The target is a DJ-1/PfpI family protein from Filifactor.

Target sequence: MKKIAIYMYDTAPMFEISIIAYLLNTQYEVCIVTDNLPNIKTAEGVFIKSNVYLNEMNVDEFDGLIICGGEYSQYDNDCIFKCINEFRNENKLIAGICSGRDLINLALKENYKIRDSVEYVYDNIIFSSPNKYAMFGVTVGKHFEIYEDENDYDETVDFFVSK

Starting minibinder, the first incumbent: DDDDDDEDKEEIIERMKELMEELEKAMKRAEEVEEKIKDNNDDEELIIELAAVFYQADLLIIALFREYRKLLRQ

Computed backbone of the complex, before any changes:
């Protein structure tokens, strides 16, 4: 079974990952991963039920890890740092949006550039600024080959991204 | 004539028009809130409202895409 993890915690903005979750869920089982909490409250005030607890997650079942933004500094980050390193060691996709990029840099002890862009900052590592959340979703979808062909990809870009 | 084929095109187009109108309203509201945030960048209520409007826009864009794909698969 092909799975992709989206890590969220209290304060995570749902809008940053709504499009990416929809697109990936066409071909993958998308799992919301949280620290040992059954629900999180998003920045928008929505309660999201956890699919998998971080400490119970088996990395081998997942093809990629997506890190949502939020006020991560309010929490103990050791578990997510370990998880990010496990995905890196398996050479699996790690993608971060907004402050999720900071979490990835901290976990890997790297200084990949934080730009107003959506781009690979390293092999199998994608960074996105928060305002480009639609392009983030479409780009990660391309990484996971969810599109039937280049025309399907181009149409999806045209639809979701205003340019 | 009750399938999601060509004979349902008028309903699909009407739903898309309604969704596009709502999306335009959401995007205009987002612009208004962003402008207010420039003057009040520590106002938590405005920041929460902006996130909620972006989330609403995401749901609308997703719904539009689903309707659009019905037309393509005719």
């Amino acid at each position: 079974m092909k799975k992709i993890a989206i890590y969220m915690y209290d304060t995570a903005p749902m809008f940053e990952i709504s499009i990416i979750a929809y697109l990936l869920n066409t071909q993958y089982e998308v799992c919301i991963v949280t620290d040992n909490l059954p629900n999180i409250k998003t920045a928008e005030g929505v309660f999201i039920k956890s699919n998998v607890y971080l400490n119970e997650m088996n990395v081998d079942e997942f093809d990629g890890l997506i890190i949502c933004g939020g006020e991560y500094s309010q929490y103990d980050n050791d578990c997510i740092f370990k998880c990010i390193n496990e995905f890196r060691n398996e050479n699996k996709l790690i993608a971060g949006i907004c402050s999720g990029r900071d979490l990835i840099n901290l976990a890997l002890k790297e200084n990949y550039k934080i730009r107003d862009s959506v781009e690979y900052v390293y092999d199998n590592i994608i960074f996105s600024s928060p305002n480009k959340y639609a392009m983030f979703g479409v780009t990660v979808g391309k990484h996971f080959e969810i599109y039937e062909d280049e025309n399907d990809y181009d149409e999806t870009v045209d639809f979701f991204v205003s340019k | 004539d009750d399938d999601d084929d060509d004979e349902d095109k008028e309903e699909i187009i009407e739903r898309m028009k309604e969704l596009m109108e709502e999306l335009e309203k959401a995007m205009k509201r987002a612009e208004e809130v962003e402008e207010k945030i420039k003057d009040n960048n520590d106002d938590e209520e405005l920041i929460i409202e902006l996130a909620a409007v972006f989330y609403q826009a995401d749901l609308l864009i997703i719904a539009l895409f689903r309707e659009y794909r019905k037309l393509l698969r005719q």

Nothing here is measured: both the structures and the effect of each sequence change are computed, the effects being inferred from how a structure prediction model rates the interface.

Q: I wonder whether you can tell me if D58N makes this a weaker binder of the target. Asp58 sits on the binder's second helix, where it touches the target's Phe15, Ser18, Ile19 and Tyr133.

A: Yes, a weaker binder, by prediction, and plainly so. The incumbent keeps Asp58. The model gives no reliable placement for Asn58, so there are no new contacts to read. Asparagine is about the same size and still polar, so the loss of negative charge may be what matters in this setting.

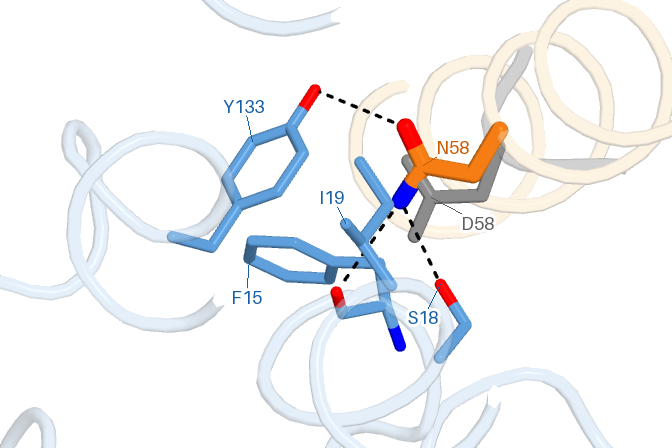
D58N in close-up, with the old side chain in gray, the new one in orange and the target's Phe15, Ser18, Ile19 and Tyr133 in blue. Throughout, dashed lines are the polar contacts of just the one model drawn; a bond that most other predictions lack is treated as absent in the text.

Q: If F54K were adopted, would it be worth keeping for binding purposes? Phe54, also on the second helix, rests against the target's Phe15.

A: No, predicted binding declines with it, and by a large margin. Phe54 stays. The pose of Lys54 is too uncertain to interpret. A likely reason is that a charged, flexible chain replaces an aromatic ring beside another aromatic ring, giving up hydrophobic contact.

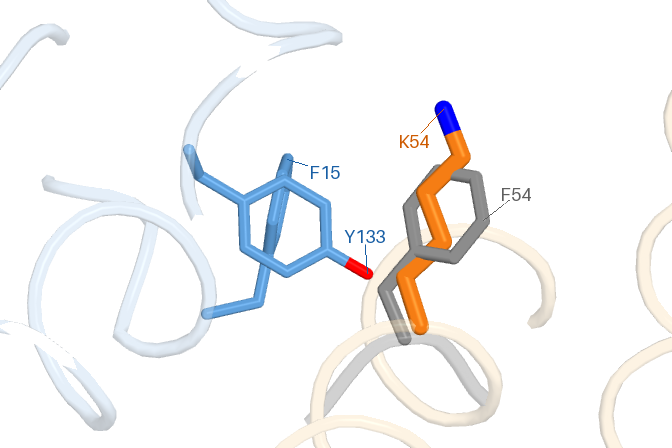
F54K laid onto the earlier design's pose, near the target's Phe15 and Tyr133.

Q: Determine whether binding rises after K28A/Y68M/K70R. Lys28 is on the first helix and Lys70 near the end of the second, and neither has a steady contact with the target. Tyr68, on the second helix, lies against the target's Phe159.

A: No, it falls, and the predicted drop is large. All three original residues remain. The model cannot place the new side chains with confidence. Losing the tyrosine ring beside Phe159 may contribute, but three substitutions arrive together and the step cannot divide the blame among them.

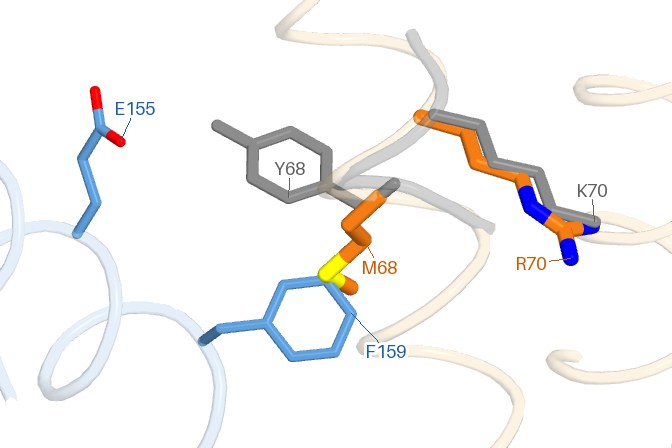
Y68M and K70R laid onto the earlier design's pose, with the target's Glu155 and Phe159.

Q: Does Y55F/L64V/Y68L give a weaker binder or a stronger one? Tyr55 touches the target's Met14, Ser18, Glu44 and Val46, while Leu64 and Tyr68 both meet Phe159. All three sit on the binder's second helix.

A: Weaker, and far weaker, according to the model. The incumbent is unchanged, and the replacements have no dependable positions. Two of the substitutions shrink side chains that face Phe159, so thinner hydrophobic cover there is a plausible cause. The loss of tyrosine's hydroxyl at position 55 cannot be judged separately.

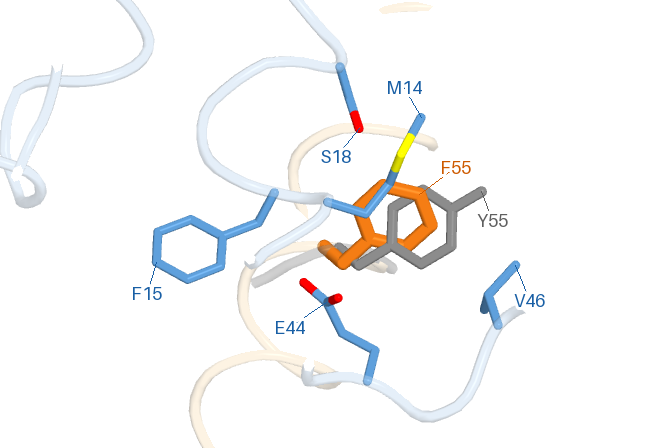
Y55F laid onto the earlier design's pose, among the target's Met14, Phe15, Ser18, Glu44 and Val46.

Q: Suppose D58G/L64F is adopted: is it worth keeping for binding? Asp58 still touches the target's Phe15, Ser18, Ile19 and Tyr133, and Leu64 still touches Phe159.

A: No, the model expects binding to decline badly. Asp58 and Leu64 stay in the incumbent. Neither new residue is placed with any certainty. Glycine has no side chain to reach the target and also tends to loosen a helix, which may explain part of the loss; the share owed to Phe64 is unknown.

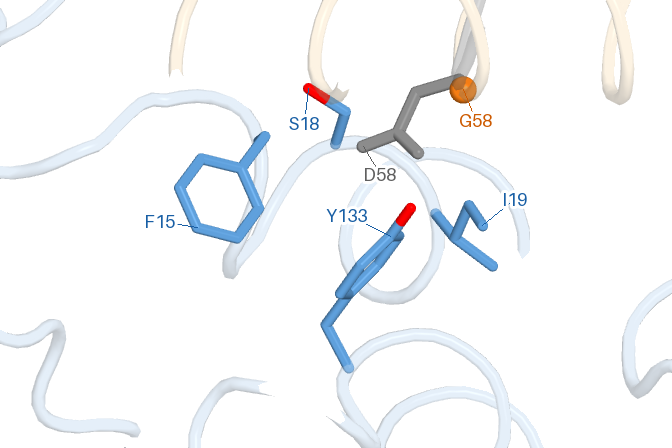
D58G laid onto the earlier design's pose, facing the target's Phe15, Ser18, Ile19 and Tyr133.

Q: Determine whether binding rises after K28A alone. Lys28 is on the binder's first helix and makes no steady contact with the target.

A: No, it falls; the predicted loss is plain, though not among the large ones. Lys28 is retained. The model offers no trustworthy pose for Ala28, and the contacts do not explain the result, since the lysine has none to lose. An effect within the binder itself is possible but not shown.

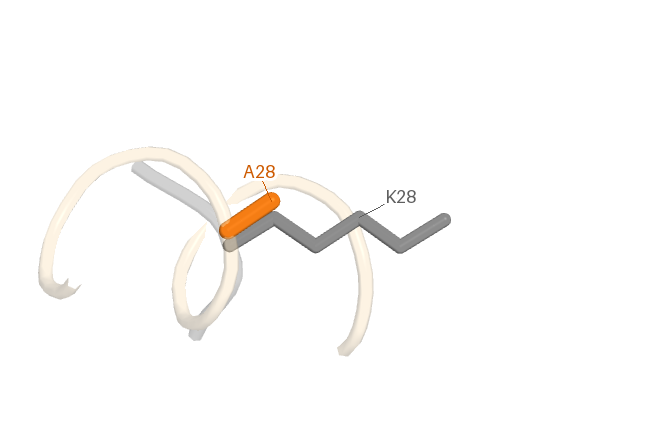
K28A on the first helix, with no target residue close enough to be drawn.

Q: I wonder whether A51K/Y55M makes this a weaker binder. Ala51, on the second helix, touches the target's Phe15 and Glu44. Tyr55, one helical turn further on, touches Met14, Ser18, Glu44 and Val46.

A: Yes, a much weaker one, by prediction. Alanine and tyrosine both stay. The new side chains cannot be located confidently. Lysine might be expected to suit the negative charge of Glu44, but it also brings a charge close to Phe15, and that may cost more than it gains. The pair was tried together, so this remains a guess.

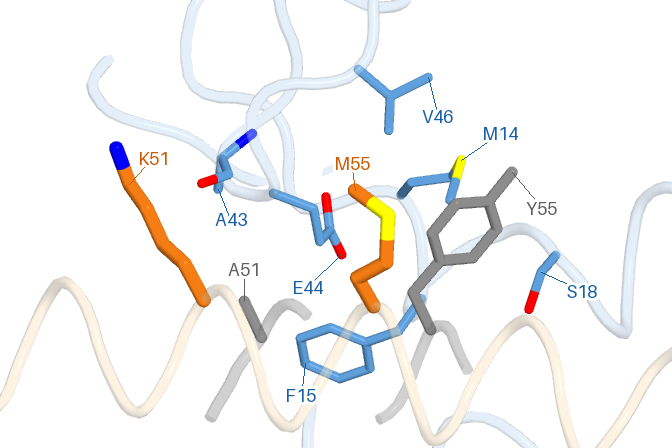
A51K and Y55M beside the target's Met14, Phe15, Ser18, Ala43, Glu44 and Val46.

Q: If Y55K/I62S were adopted, would it earn its place? Tyr55 has the same four target neighbours, Met14, Ser18, Glu44 and Val46. Ile62, further along the second helix, touches Ile19, Tyr22 and Phe160.

A: No, predicted binding drops heavily. The incumbent keeps Tyr55 and Ile62, and neither replacement has a settled position. Both substitutions put polar chemistry where the target offers largely hydrophobic surface, which is the likely trouble, though the step cannot say which one does more harm.

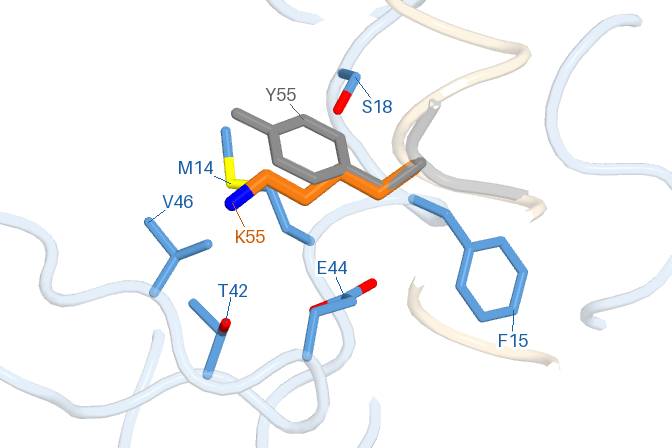
Y55K laid onto the earlier design's pose, near the target's Met14, Phe15, Ser18, Thr42, Glu44 and Val46.

Q: Determine whether binding rises after I48F/Y55W/F65V. All three residues are on the second helix. Ile48 only grazes the target's Ala43; Tyr55 touches Met14, Ser18, Glu44 and Val46; Phe65 touches Tyr22, Thr156, Phe159 and Phe160.

A: No, it falls, and far, in the model's estimate. None of the three is carried forward, and none has a clear predicted placement. Valine is much smaller than phenylalanine and has no ring, so it probably fills the space among the target's aromatic residues poorly. The two larger side chains may also be to blame.

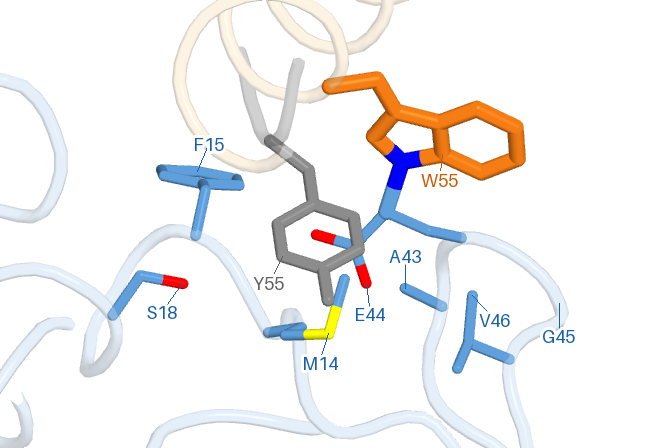
Y55W with the target's Met14, Phe15, Ser18, Ala43, Glu44, Gly45 and Val46.

Q: Does F54Y/Y68L make the binder weaker, stronger or neither? Phe54 lies against the target's Phe15, and Tyr68 against Phe159.

A: Weaker, and the predicted difference is large. Phe54 and Tyr68 remain. The new side chains are left without a credible pose. Tyr54 keeps an aromatic ring and Leu68 gives one up, so the lost ring beside Phe159 is one candidate, but the added hydroxyl at position 54 cannot be cleared.

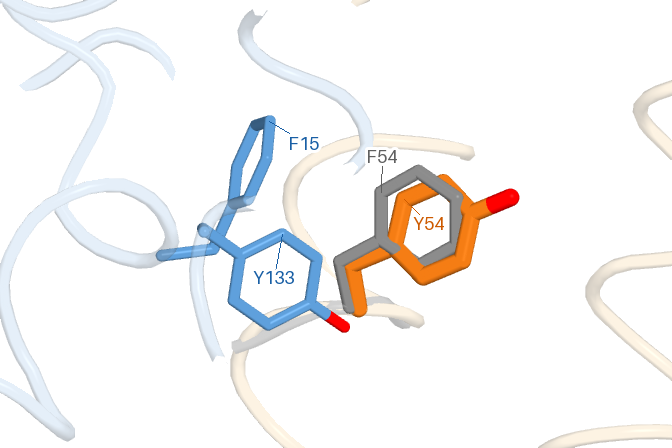
F54Y laid onto the earlier design's pose, near the target's Phe15 and Tyr133.

Q: Would R66L, taken alone, be worth keeping for binding? Arg66, on the second helix, touches the target's Tyr22.

A: No, binding is predicted to decline sharply with it. Arg66 stays. Leu66 has no reliable position in the model. Since this is a single substitution, the loss belongs to it: a long, positively charged chain gives way to a shorter, uncharged one, and the missing charge or reach beside Tyr22 is the likely reason.

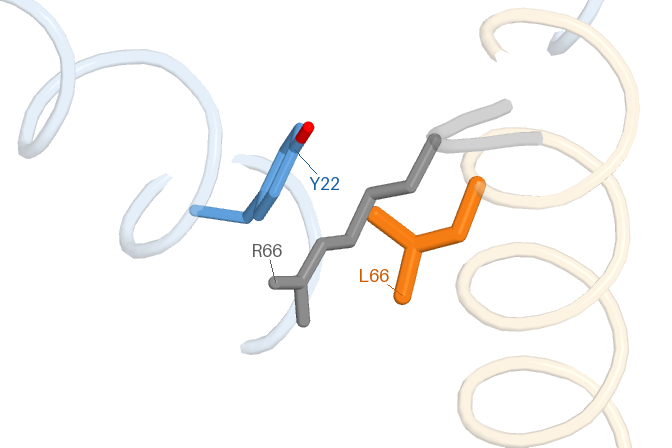
R66L beside the target's Tyr22.

Q: Determine whether binding rises after F54K/Y55L/I61M. Phe54 touches the target's Phe15; Tyr55 touches Met14, Ser18, Glu44 and Val46; Ile61 touches Phe159 and Phe160.

A: Yes, it rises in the prediction, by a plain margin, and all three substitutions enter the incumbent. Lys54 still lies along Phe15. Leu55 keeps Met14 and Glu44, gains Phe15, and gives up Ser18 and Val46. Met61 keeps Phe160 but not Phe159. Perhaps leucine's greasy contact with Phe15 makes up for the lost ring at position 54; only the trio is tested.

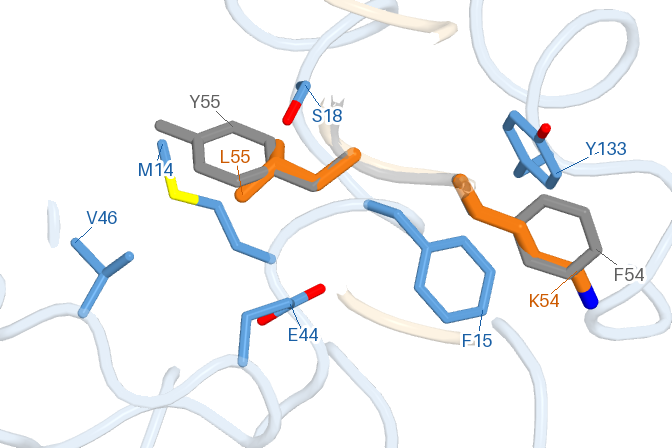
F54K and Y55L among the target's Met14, Phe15, Ser18, Glu44, Val46 and Tyr133.

Q: I wonder whether A51Q/F65M/Y68W weakens the new incumbent. Ala51 touches the target's Phe15 and Glu44, Phe65 touches Tyr22, Thr156, Phe159 and Phe160, and Tyr68 touches Phe159.

A: Yes, it is predicted to be far weaker. The original three residues stay, and the model is unsure where any of the new ones goes. Methionine at 65 is hydrophobic but lacks a ring, which may matter among so many aromatic neighbours. The other two substitutions could be equally responsible.

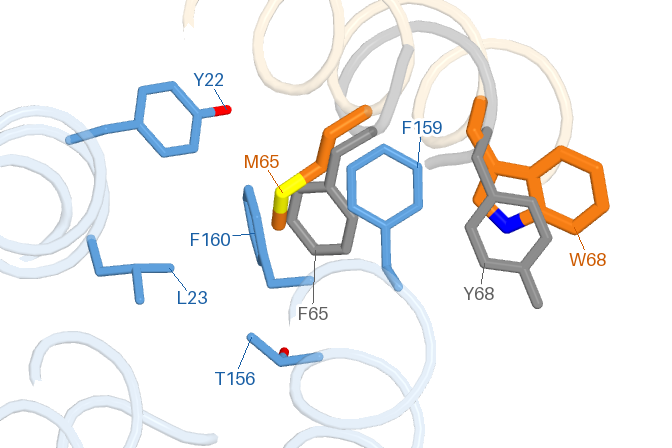
F65M and Y68W with the target's Tyr22, Leu23, Thr156, Phe159 and Phe160.

Q: If R69V were adopted, would binding benefit? Arg69, near the end of the second helix, has only a marginal contact with the target's Asp152 in this incumbent, although the two form a salt bridge in the starting design.

A: No, the predicted loss is large, and Arg69 is kept. Val69 cannot be placed confidently. Valine carries no charge to offer Asp152, so the loss of that attraction is the natural inference, even if the slight contact makes so large a drop somewhat surprising.

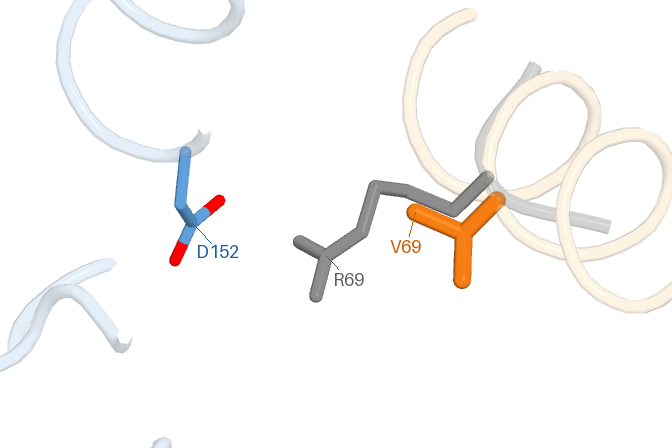
R69V laid onto the earlier design's pose, near the target's Asp152.

Q: Determine whether binding rises after M27Q/A51R/L64F. Met27, on the first helix, just reaches the target's Lys163. Ala51 touches Phe15 and Glu44, and Leu64 touches Phe159.

A: No, it falls a long way, by the model's reckoning. The incumbent holds on to Met27, Ala51 and Leu64. No new side chain has a dependable pose. A bulky charged arginine beside Phe15 may be poorly accommodated despite the nearby Glu44, but the three substitutions are not separated.

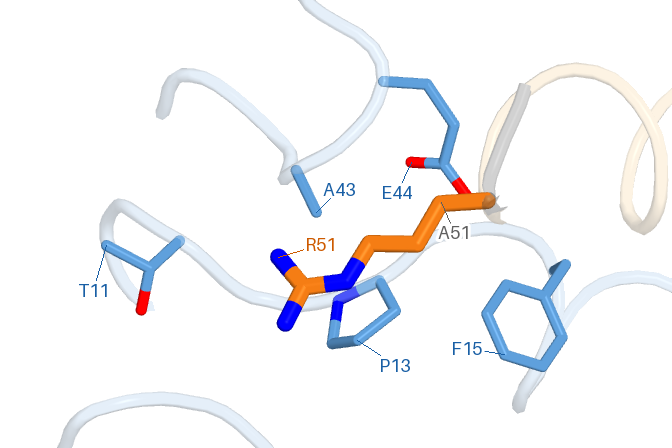
A51R laid onto the earlier design's pose, near the target's Thr11, Pro13, Phe15, Ala43 and Glu44.

Q: Does A51M/R66K make a weaker binder of the incumbent? Ala51 touches the target's Phe15 and Glu44, and Arg66 touches Tyr22.

A: Not weaker; stronger, in fact, by a plain predicted margin. Both substitutions are carried forward. Met51 meets the same two residues as alanine did, and Lys66 still meets Tyr22, while Asp58 loses its contact with Phe15. Methionine probably offers more hydrophobic surface to Phe15, and lysine preserves the positive charge at 66. The gain belongs to the pair.

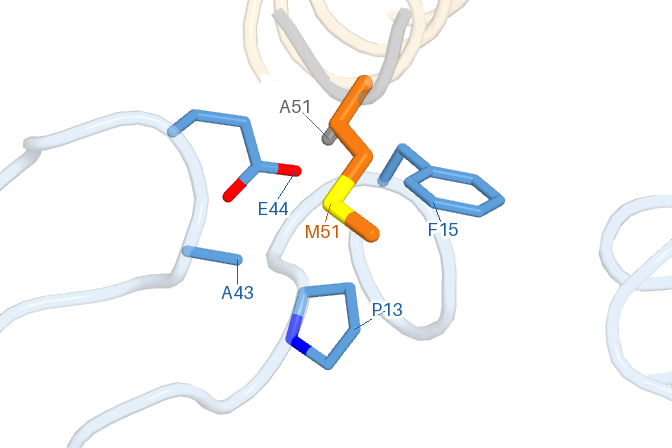
A51M beside the target's Pro13, Phe15, Ala43 and Glu44.

Q: Would M51L/L55D/F65Q be worth adopting? Met51 touches the target's Phe15 and Glu44, Leu55 touches Met14, Phe15 and Glu44, and Phe65 touches Tyr22, Thr156, Phe159 and Phe160.

A: No, binding is predicted to fall off steeply. Met51, Leu55 and Phe65 stay. The replacements have no firm positions. Aspartate would bring a negative charge near Glu44, and glutamine would set a polar group among aromatic rings; either could do the damage, and the step leaves Leu51 unjudged.

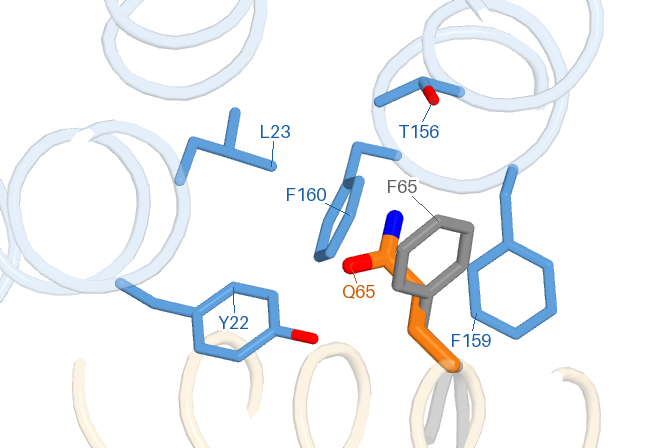
F65Q laid onto the earlier design's pose, among the target's Tyr22, Leu23, Thr156, Phe159 and Phe160.

Q: Determine whether binding rises after D58N in the present incumbent. Here Asp58 touches the target's Ser18, Ile19 and Tyr133, and its neighbours on the helix include Lys54, Leu55 and Met61.

A: Yes, it rises plainly in the prediction, and Asn58 joins the incumbent. Its side chain hydrogen-bonds to Ser18 and to the backbone of Phe15, and it keeps Ile19 and Tyr133. A neutral amide may suit these neutral polar partners. The same substitution loses in the starting design, so its value seems to depend on its surroundings, though which neighbour matters is untested.

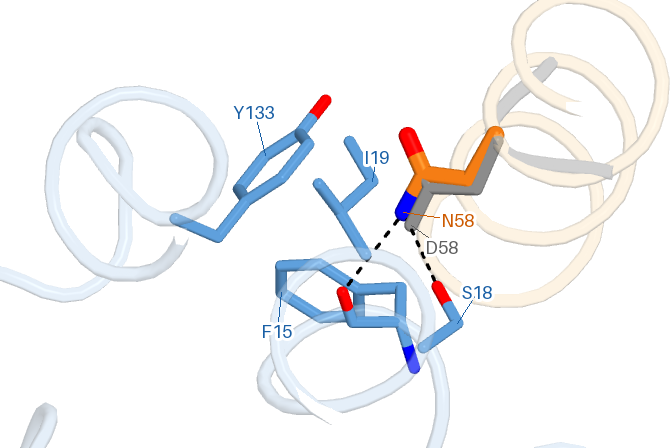
D58N in the later incumbent, with the target's Phe15, Ser18, Ile19 and Tyr133.

Q: I wonder whether E24A makes any difference. Glu24 lies on the binder's first helix, with no steady contact with the target.

A: Not weaker, just about equivalent, by prediction. The incumbent therefore keeps Glu24. Ala24 makes no steady contact either, which fits a position that takes little part in the interface.

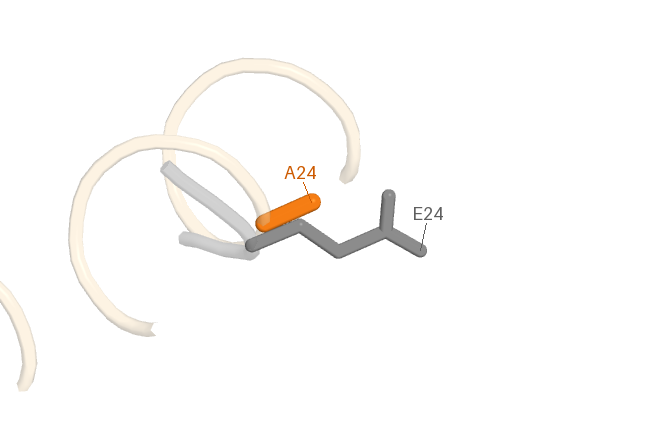
E24A on the first helix, with no target residue close enough to be drawn.

Q: Which design stands at the end?

A: The incumbent carrying A51M/F54K/Y55L/D58N/I61M/R66K, predicted to be a far stronger binder than the starting design.

Final sequence: DDDDDDEDKEEIIERMKELMEELEKAMKRAEEVEEKIKDNNDDEELIIELMAVKLQANLLMIALFKEYRKLLRQ

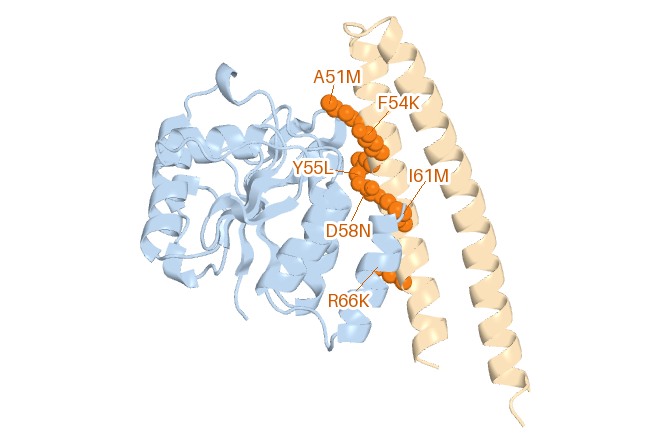
The whole final complex, with the target in pale blue, the binder in pale orange and the side chains that differ from the start as orange spheres.

Q: What, then, does this target want from a binder?

A: The predictions favor one helix, the binder's second, with a mostly hydrophobic face and selected polar residues. Around the target's Met14, Phe15 and Glu44, they favor methionine at 51 and leucine at 55, each adopted in company. Lysine, glutamine and arginine at 51, and lysine or aspartate at 55, appear only in losing combinations. Lysine at 54 loses alone but belongs to a winning trio, and in the final model it also hydrogen-bonds to Asn131, so it is best judged with its neighbours.

Toward the target's Tyr22, Phe159 and Phe160, the predictions favor keeping Ile62, Leu64, Phe65 and Tyr68, with methionine accepted at 61. Every replacement tried at 62, 64, 65 or 68 loses, though always alongside others, so the warning is firmer for the region than for any single residue.

Charge and polarity need placing with care. A positive residue suits position 66, where leucine alone does badly, and Arg69 is worth keeping opposite Asp152, with which it forms a salt bridge in the final model. Asparagine at 58 is favored only in the later setting. Away from the interface, Glu24 tolerates alanine but Lys28 does not, so a lack of contact is no promise that a residue is free to change.